Engineer: A proline sits between a lysine and an aspartate in a loop of our target, a bacterial DUF1330 domain-containing protein. The binder is a nanobody, and both chains are numbered sequentially.

Target: MSVLVLVQGNPKPDKAEILQQYQQVARAVIGKHGGQPVARGSGIGSLHGAHKWQVGIVIRFPDEASVRAWYADPDYQKVLPLRDQAYGEGELEITMFQE

Starting nanobody: QVQLQESGGGLVQAGGSLRLSCAASGNIFSISSVGWYRQAPGKERELVASITSSGSTDYADSVKGRFTISRDNAKNTVYLQMNSLKPEDTAVYYCAALVIDFGGGNDNDVKVTQYWGQGTQVTVSS

A model of the two together, with the target as the first chain:
């Protein structure tokens, strides 16, 4: 059964190049493991709650095993330092949902 | 195109205060991370303060407790309040905003762009 991955993030304003480097690798590894973006957008505010996210992306994977294979992939793991430079504590959430 | 315009720089004595403003064309500051940067002659540009769309702030150690970044979404403006100014704060101050454009849904249309203002001079005399 397919799994949805929700990405919500607020990247640091001075890290555009680092963010682009991370995203390029992340997209490739997500695709390698059958992940397909099904929705994405720039935030336009919050209707309820404290969070205001700049980035919202929904990615569909074939199953949970595929999500975990993407996340554990050595090519993805190698760019986690770039991800951590691009995002501060509490400014990126990646969560899974069973369809 | 997004355009950013800094204002509020000038000459001030040590111990004084200034408030810098960064106004943007369009209503992008409600959803964008914004930073203030400075560059003194002969030095590299450095981050001074940043604010995310969620309101999280970050500051260079050299300005903590003296500078405050804030945003006014109704005015599409970000501010840097600079108190207890020191001669070493002398620099050109720039604002920058990170914009992510998701285009028409094609992955090749996604662009991450950092927009910069022209800069405003701050000079702190002893």
């Amino acid at each position: 059964m397919s799994v949805l991955v929700l990405v919500q993030g607020n990247p640091k304003p001075d890290k555009a190049e680092i963010l682009q480097q991370y995203q390029q690798v992340a997209r490739a590894v997500i695709g390698k493991h059958g992940g397909q973006p099904v929705a994405r957008g720039s935030g336009i505010g919050s209707l309820h709650g404290a969070h205001k996210w700049q980035v919202g992306i929904v990615i569909r994977f074939p199953d949970e095993a595929s999500v975990r294979a993407w996340y554990a992939d050595p090519d993805y793991q190698k760019v986690l330092p770039l991800r951590d430079q691009a995002y501060g504590e509490g400014e990126l959430e990646i969560t899974m949902f069973q369809e | 195109q997004v355009q950013l315009q800094e204002s509020g720089g000038g000459l001030v004595q040590a111990g004084g205060s200034l408030r810098l403003s960064c106004a943007a064309s369009g209503n992008i500051f409600s959803i964008s991370s914004v930073g203030w940067y400075r560059q003194a002659p002969g030095k590299e540009r450095e981050l001074v303060a940043s604010i995310t769309s969620s309101g999280s702030t970050d500051y260079a150690d050299s300005v903590k407790g003296r500078f405050t970044i804030s945003r006014d979404n109704a005015k599409n403006t970000v501010y840097l309040q600079m108190n207890s100014l020191k001669p070493e704060d002398t620099a050109v101050y720039y604002c920058a905003a990170l914009v992510i454009d998701f285009g028409g849904g094609n992955d090749n249309d996604v662009k991450v762009t950092q927009y910069w203002g022209q800069g405003t001079q701050v000079t702190v005399s002893s």

Analyst: That proline is P13, against which the binder rests S33, S50 and L98, while CDR3 reaches the target's strand at R40 to S42. Every structure and verdict on binding here comes from computation, not experiment.

Engineer: What does S53V do in CDR2?

Analyst: It is predicted to be harmless, with no real gain, so it is not kept. Serine hydrogen-bonds to target N10 and the K52 backbone, whereas valine lies against target K52, W53 and Q54. Packing seems to offset the lost bonds.

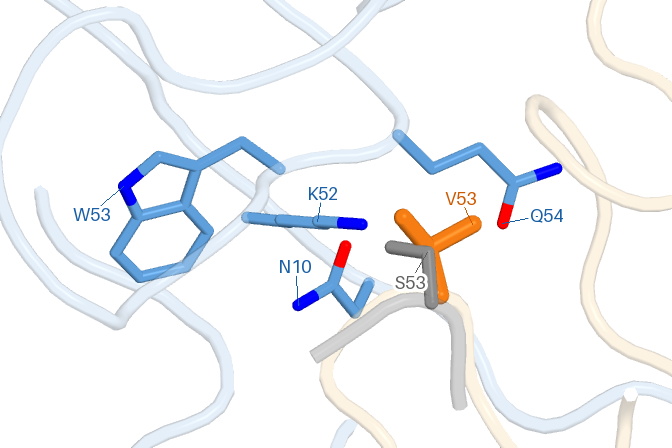
S53V near target N10, K52, W53 and Q54, with the old side chain gray, the new one orange and target residues blue. Throughout, dashed lines are the polar contacts of just the one model drawn; some don't hold up in repeat predictions, and the text doesn't count them.

Engineer: And T52I+L98E+I100S+Q114N?

Analyst: That is predicted to be very harmful. No reliable pose remains. L98 had covered target P11, P13 and A16, a nonpolar patch that probably suits glutamate poorly, but any of these swaps could contribute.

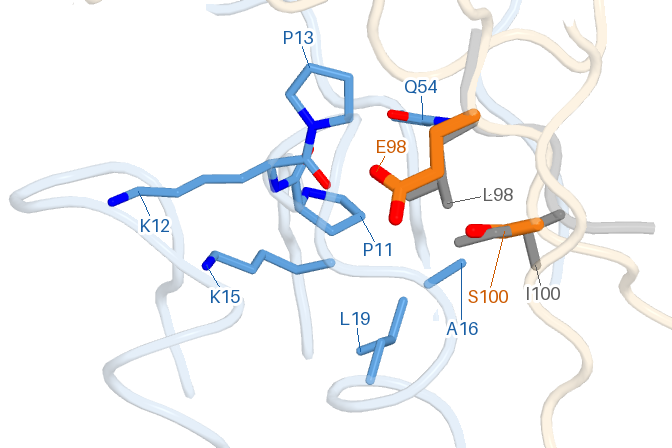
L98E and I100S laid onto the earlier pose, near target P11, P13, A16 and Q54.

Engineer: How about N106Y in CDR3?

Analyst: The swap is predicted to be harmful, leaving the placement uncertain. Asparagine only grazes target R40, so the contacts offer little explanation.

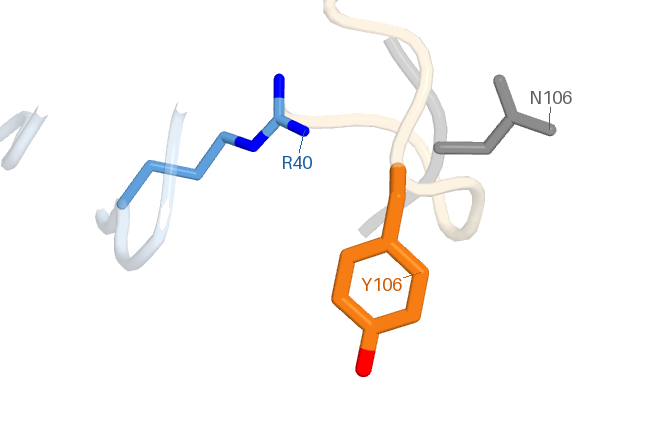
N106Y beside target R40.

Engineer: What comes of D58N+F102Y?

Analyst: This pair is predicted to be very helpful and becomes the best design so far. In CDR2, D58 brushed target K12, and N58 has no lasting contact. In CDR3, Y102 still lies on target R40 and G41 but gives up phenylalanine's contacts with S42 and I57. Removing a negative charge near target E91 might help, though neither swap can be credited alone.

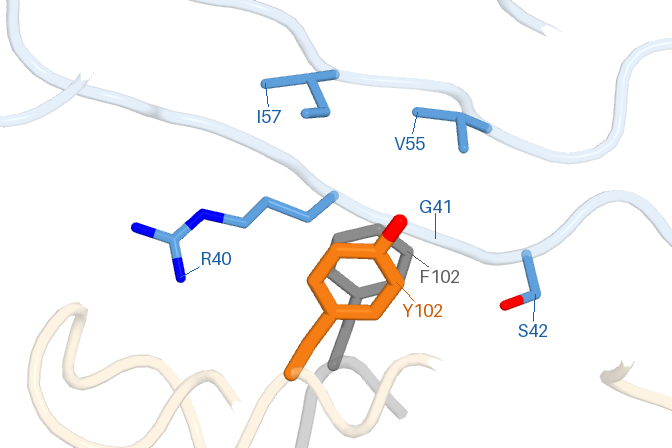
F102Y near target R40, G41, S42 and I57.

Engineer: Building on that, T52V+V110L?

Analyst: Very harmful, by prediction, with no dependable pose. T52 had rested on target N10 and Q54, while V110 lightly touched target Q20, Q23, R27 and R40. Leucine may fit badly there, but the pair does not separate the causes.

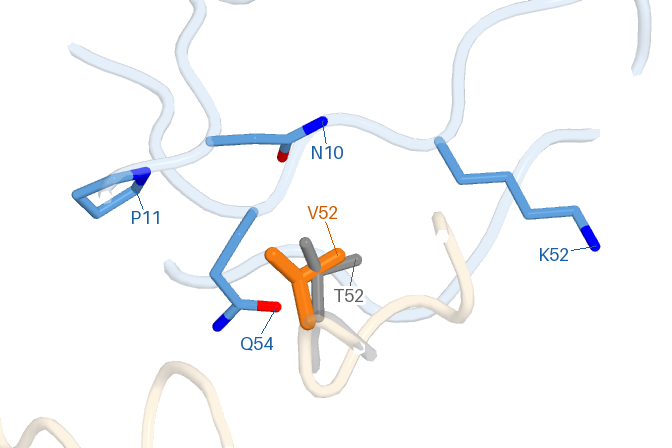
T52V near target N10, P11, K52 and Q54.

Engineer: What about S54A+D109W?

Analyst: It is predicted to be harmless, about level, and is not carried forward. Alanine stays against target G43 and K52 but loses serine's hydrogen bonds to the target's K52 and W53 backbone. W109 reaches target R27, I30, P37, I57 and I59, where aspartate had no steady partner. The effects may cancel.

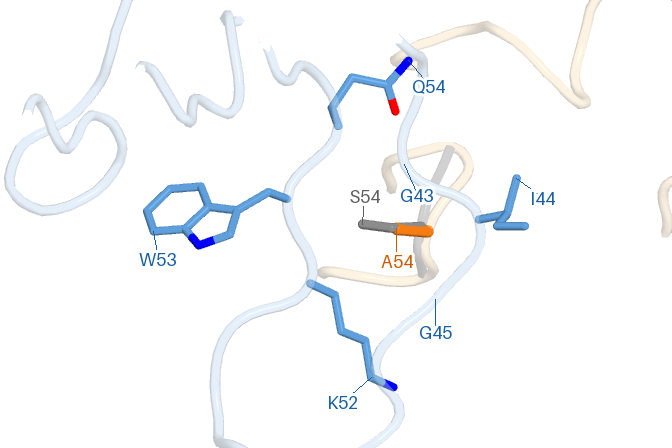
S54A near target G43, K52 and W53.

Engineer: And D109W+Q114T?

Analyst: The combination is predicted to be harmful. Tryptophan finds much the same surface. In CDR3, the shorter T114 keeps glutamine's bonds to the target's P13 and A16 backbone, but loses the bond to K15 and the packing on A16. That looser hold may be the cost.

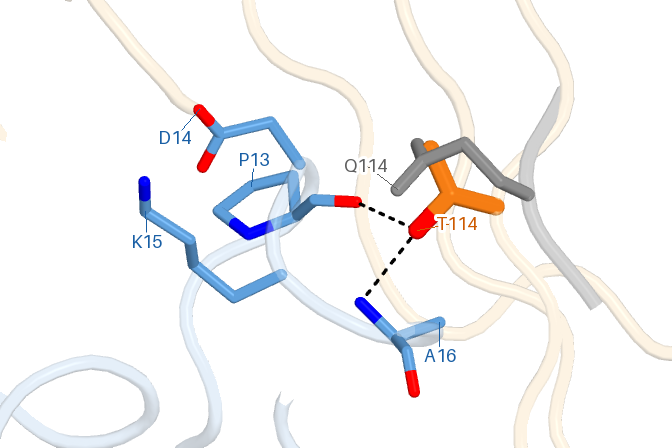
Q114T beside target P13, D14, K15 and A16.

Engineer: What does Y102I do alone?

Analyst: It is predicted to be very harmful, and the pose becomes unreliable. Tyrosine lay over target R40 and G41. Glycine leaves the strand's backbone exposed, which probably suits a flat ring better than branched isoleucine.

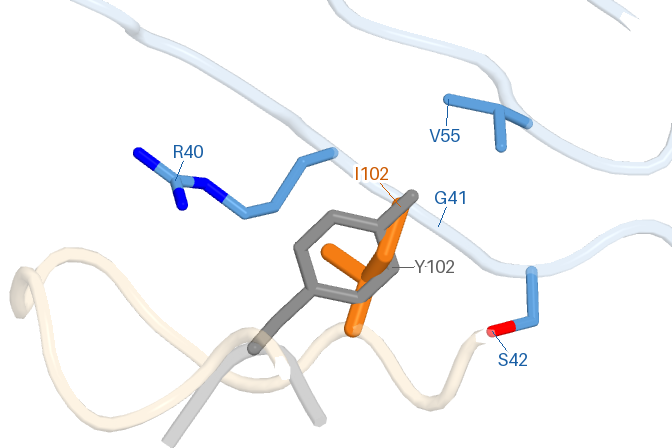
Y102I near target R40, G41, S42 and V55.

Engineer: How does S50F+S56G+D107F+D109W fare?

Analyst: Predicted to be helpful, this set becomes the best design so far. In CDR2, F50 adds target N10 to serine's contact with P13, and rings commonly stack well on proline. G56 gives up most of the contact with target K52. F107 trades aspartate's salt bridge with target R40 for packing on P37, V38 and R40, and both F107 and W109 bond to R40 through their backbones. Credit belongs to the group.

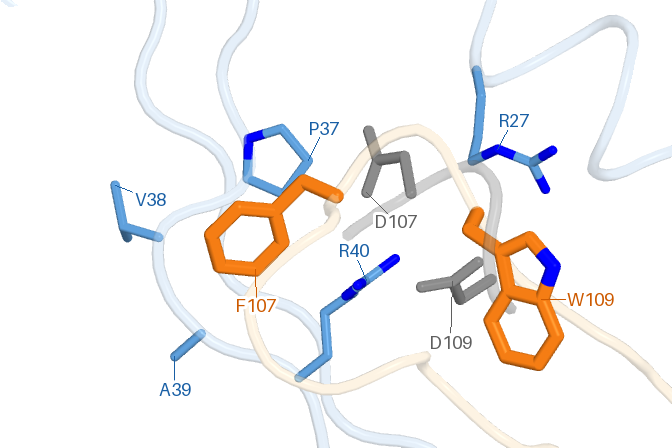
D107F and D109W near target R27, P37, V38 and R40.

Engineer: From there, S32A+S54L?

Analyst: The pair is predicted to be very harmful. In CDR1, position 32 just skims target Q54 either way. Leucine packs on target G43 to G45 and K52 but cannot make serine's bonds to the I44, G45 and W53 backbone, and binder S33 loses its bonds to target P11 and Q54. Since alanine at 54 was tolerated in an earlier pair, bulk may matter as well as the hydroxyl.

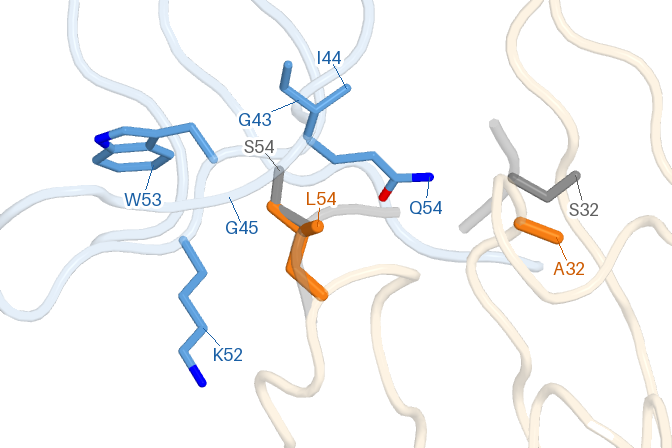
S54L and S32A near target G43, I44, G45, K52 and Q54.

Engineer: What about T52V by itself?

Analyst: It is predicted to be helpful and gives the best design so far. Valine has threonine's shape and keeps the packing on target N10 and Q54, without the bond to the K52 backbone. Binder S54 gains a backbone bond with target G43, and S33 regains target P13. This casts suspicion on V110L in the earlier pair, although the background has changed too.

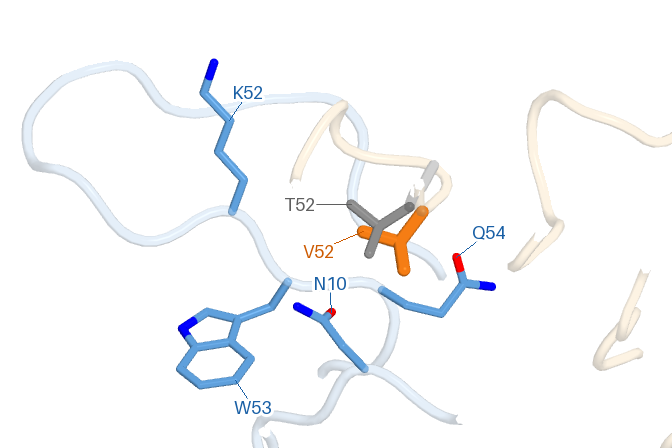
T52V near target N10, K52, W53 and Q54.

Engineer: And F50S+N58D+Y102F+Q114M?

Analyst: Here the change is predicted to be very harmful, with no credible pose. It removes the ring on target P13, puts an acid where N58 now bonds to target E91, and drops the hydroxyl from Y102, which bonds to the target's G41 backbone. Methionine also lacks Q114's bonding amide. The blame cannot be divided.

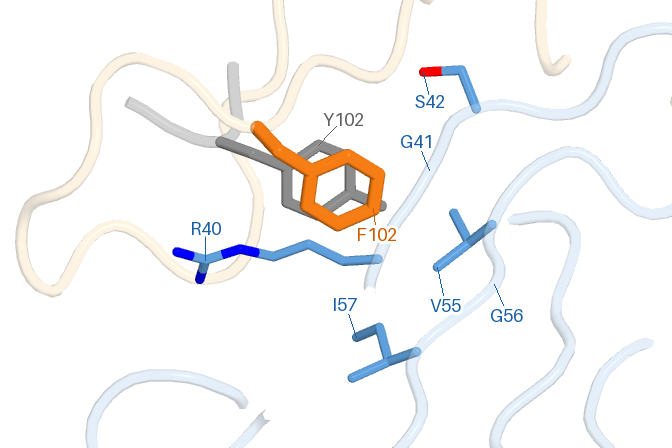
Y102F near target R40, G41, S42 and I57.

Engineer: What does T113V do in CDR3?

Analyst: Despite the similar shape, it is predicted to be very harmful, and the placement turns doubtful. Threonine hardly reaches target A16, so contacts do not account for this. Its hydroxyl may support the binder's own loop.

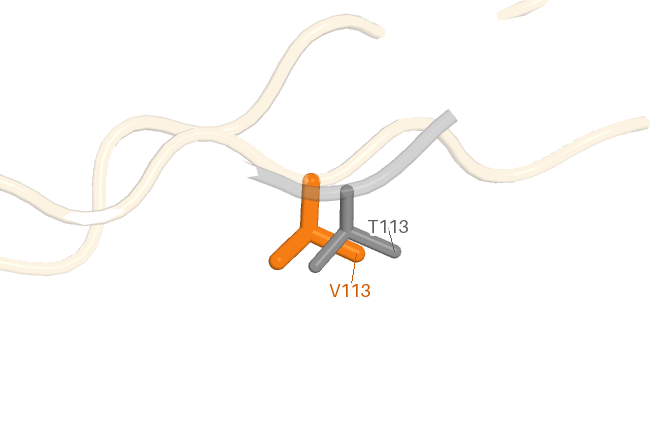
T113V, with no target residue close enough to draw.

Engineer: How about V52A+G56A?

Analyst: Together they are predicted to be very harmful, leaving no trustworthy pose. Alanine would cover less of target N10 and Q54 than valine. G56 only brushes target K52 and may favor a tight CDR2 turn, though serine served there earlier.

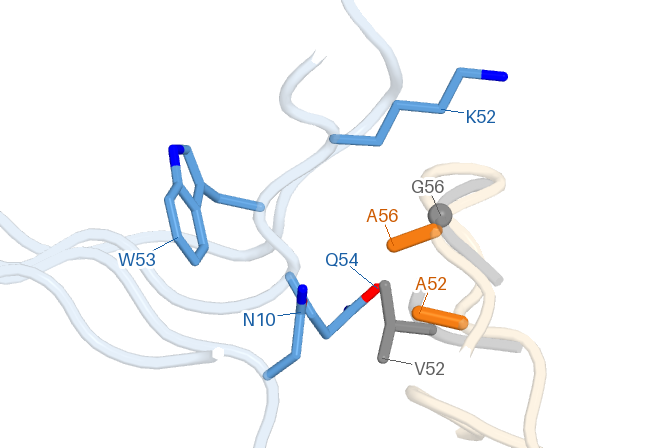
V52A and G56A near target N10, K52, W53 and Q54.

Engineer: And G56E+F107Y?

Analyst: This is predicted to be very harmful, again without a settled pose. Glutamate might be expected to suit nearby target K52, but no benefit appears. F107 has no steady contact by now, so the cause is unclear.

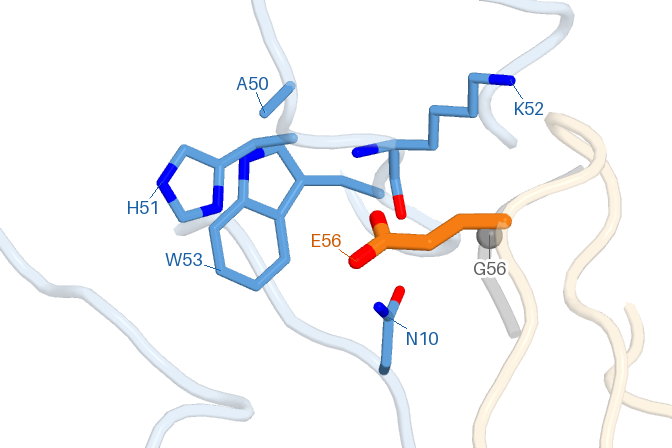
G56E laid onto the earlier pose, near target N10, H51, K52 and W53.

Engineer: What happens with F107P+W109D?

Analyst: The round is predicted to be very harmful. The binder adopts a different pose, with P107 grazing target A28 and D109 lacking a steady partner. Neither ring had much target contact left, so they may shape CDR3, or proline may distort it.

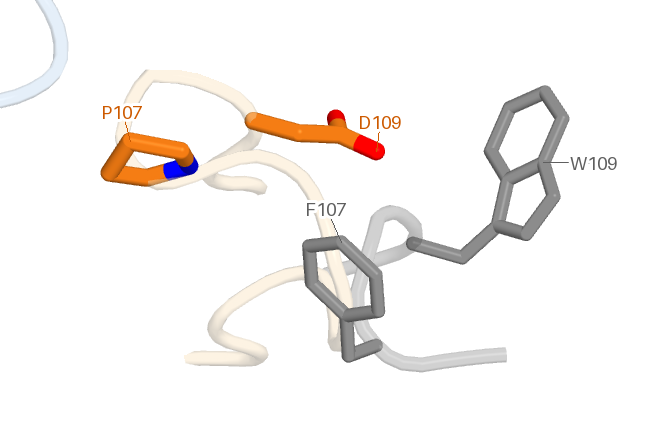
W109D and F107P, with the old binder laid onto the new pose and no target residue close enough to draw.

Engineer: Which design comes out best overall?

Analyst: The one carrying S50F+T52V+S56G+D58N+F102Y+D107F+D109W. It is predicted to bind far better than the start, with a confidently modelled interface.

Its sequence: QVQLQESGGGLVQAGGSLRLSCAASGNIFSISSVGWYRQAPGKERELVAFIVSSGGTNYADSVKGRFTISRDNAKNTVYLQMNSLKPEDTAVYYCAALVIDYGGGNFNWVKVTQYWGQGTQVTVSS

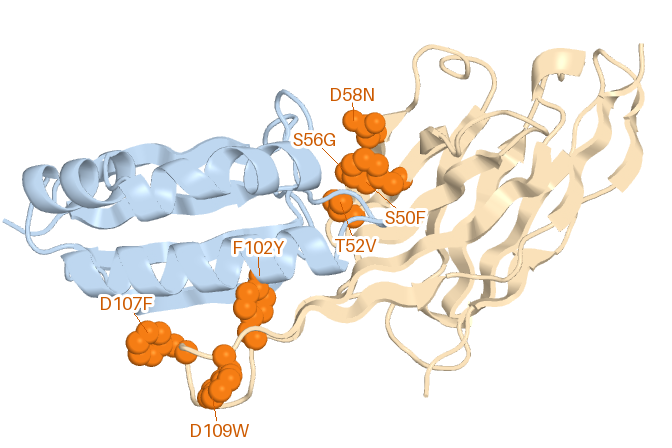
The whole final complex, with the target pale blue, the binder pale orange and side chains that differ from the start as orange spheres.

Engineer: So what does this target want from a binder?

Analyst: The predictions favor nonpolar and aromatic cover around target P13, from binder Y37, F50 and L98, with V112 against the helix at target A16, L19 and Q20. Exposed target backbone suits polar partners: S33 at P11, Q114 at P13 and A16, and small S53 and S54 around G43. They also favor valine at binder 52 against target N10 and Q54, neutral N58 beside target E91, and a tyrosine ring at 102 over target R40 and G41.

The swaps to avoid on these predictions are Y102I, N106Y and T113V, each harmful alone. With less certainty, because they come in groups, avoid charge at binder 98, bulk at 54, shrinking 52, replacing Q114 or putting proline at 107. Even residues that scarcely meet the target can matter to the predicted pose.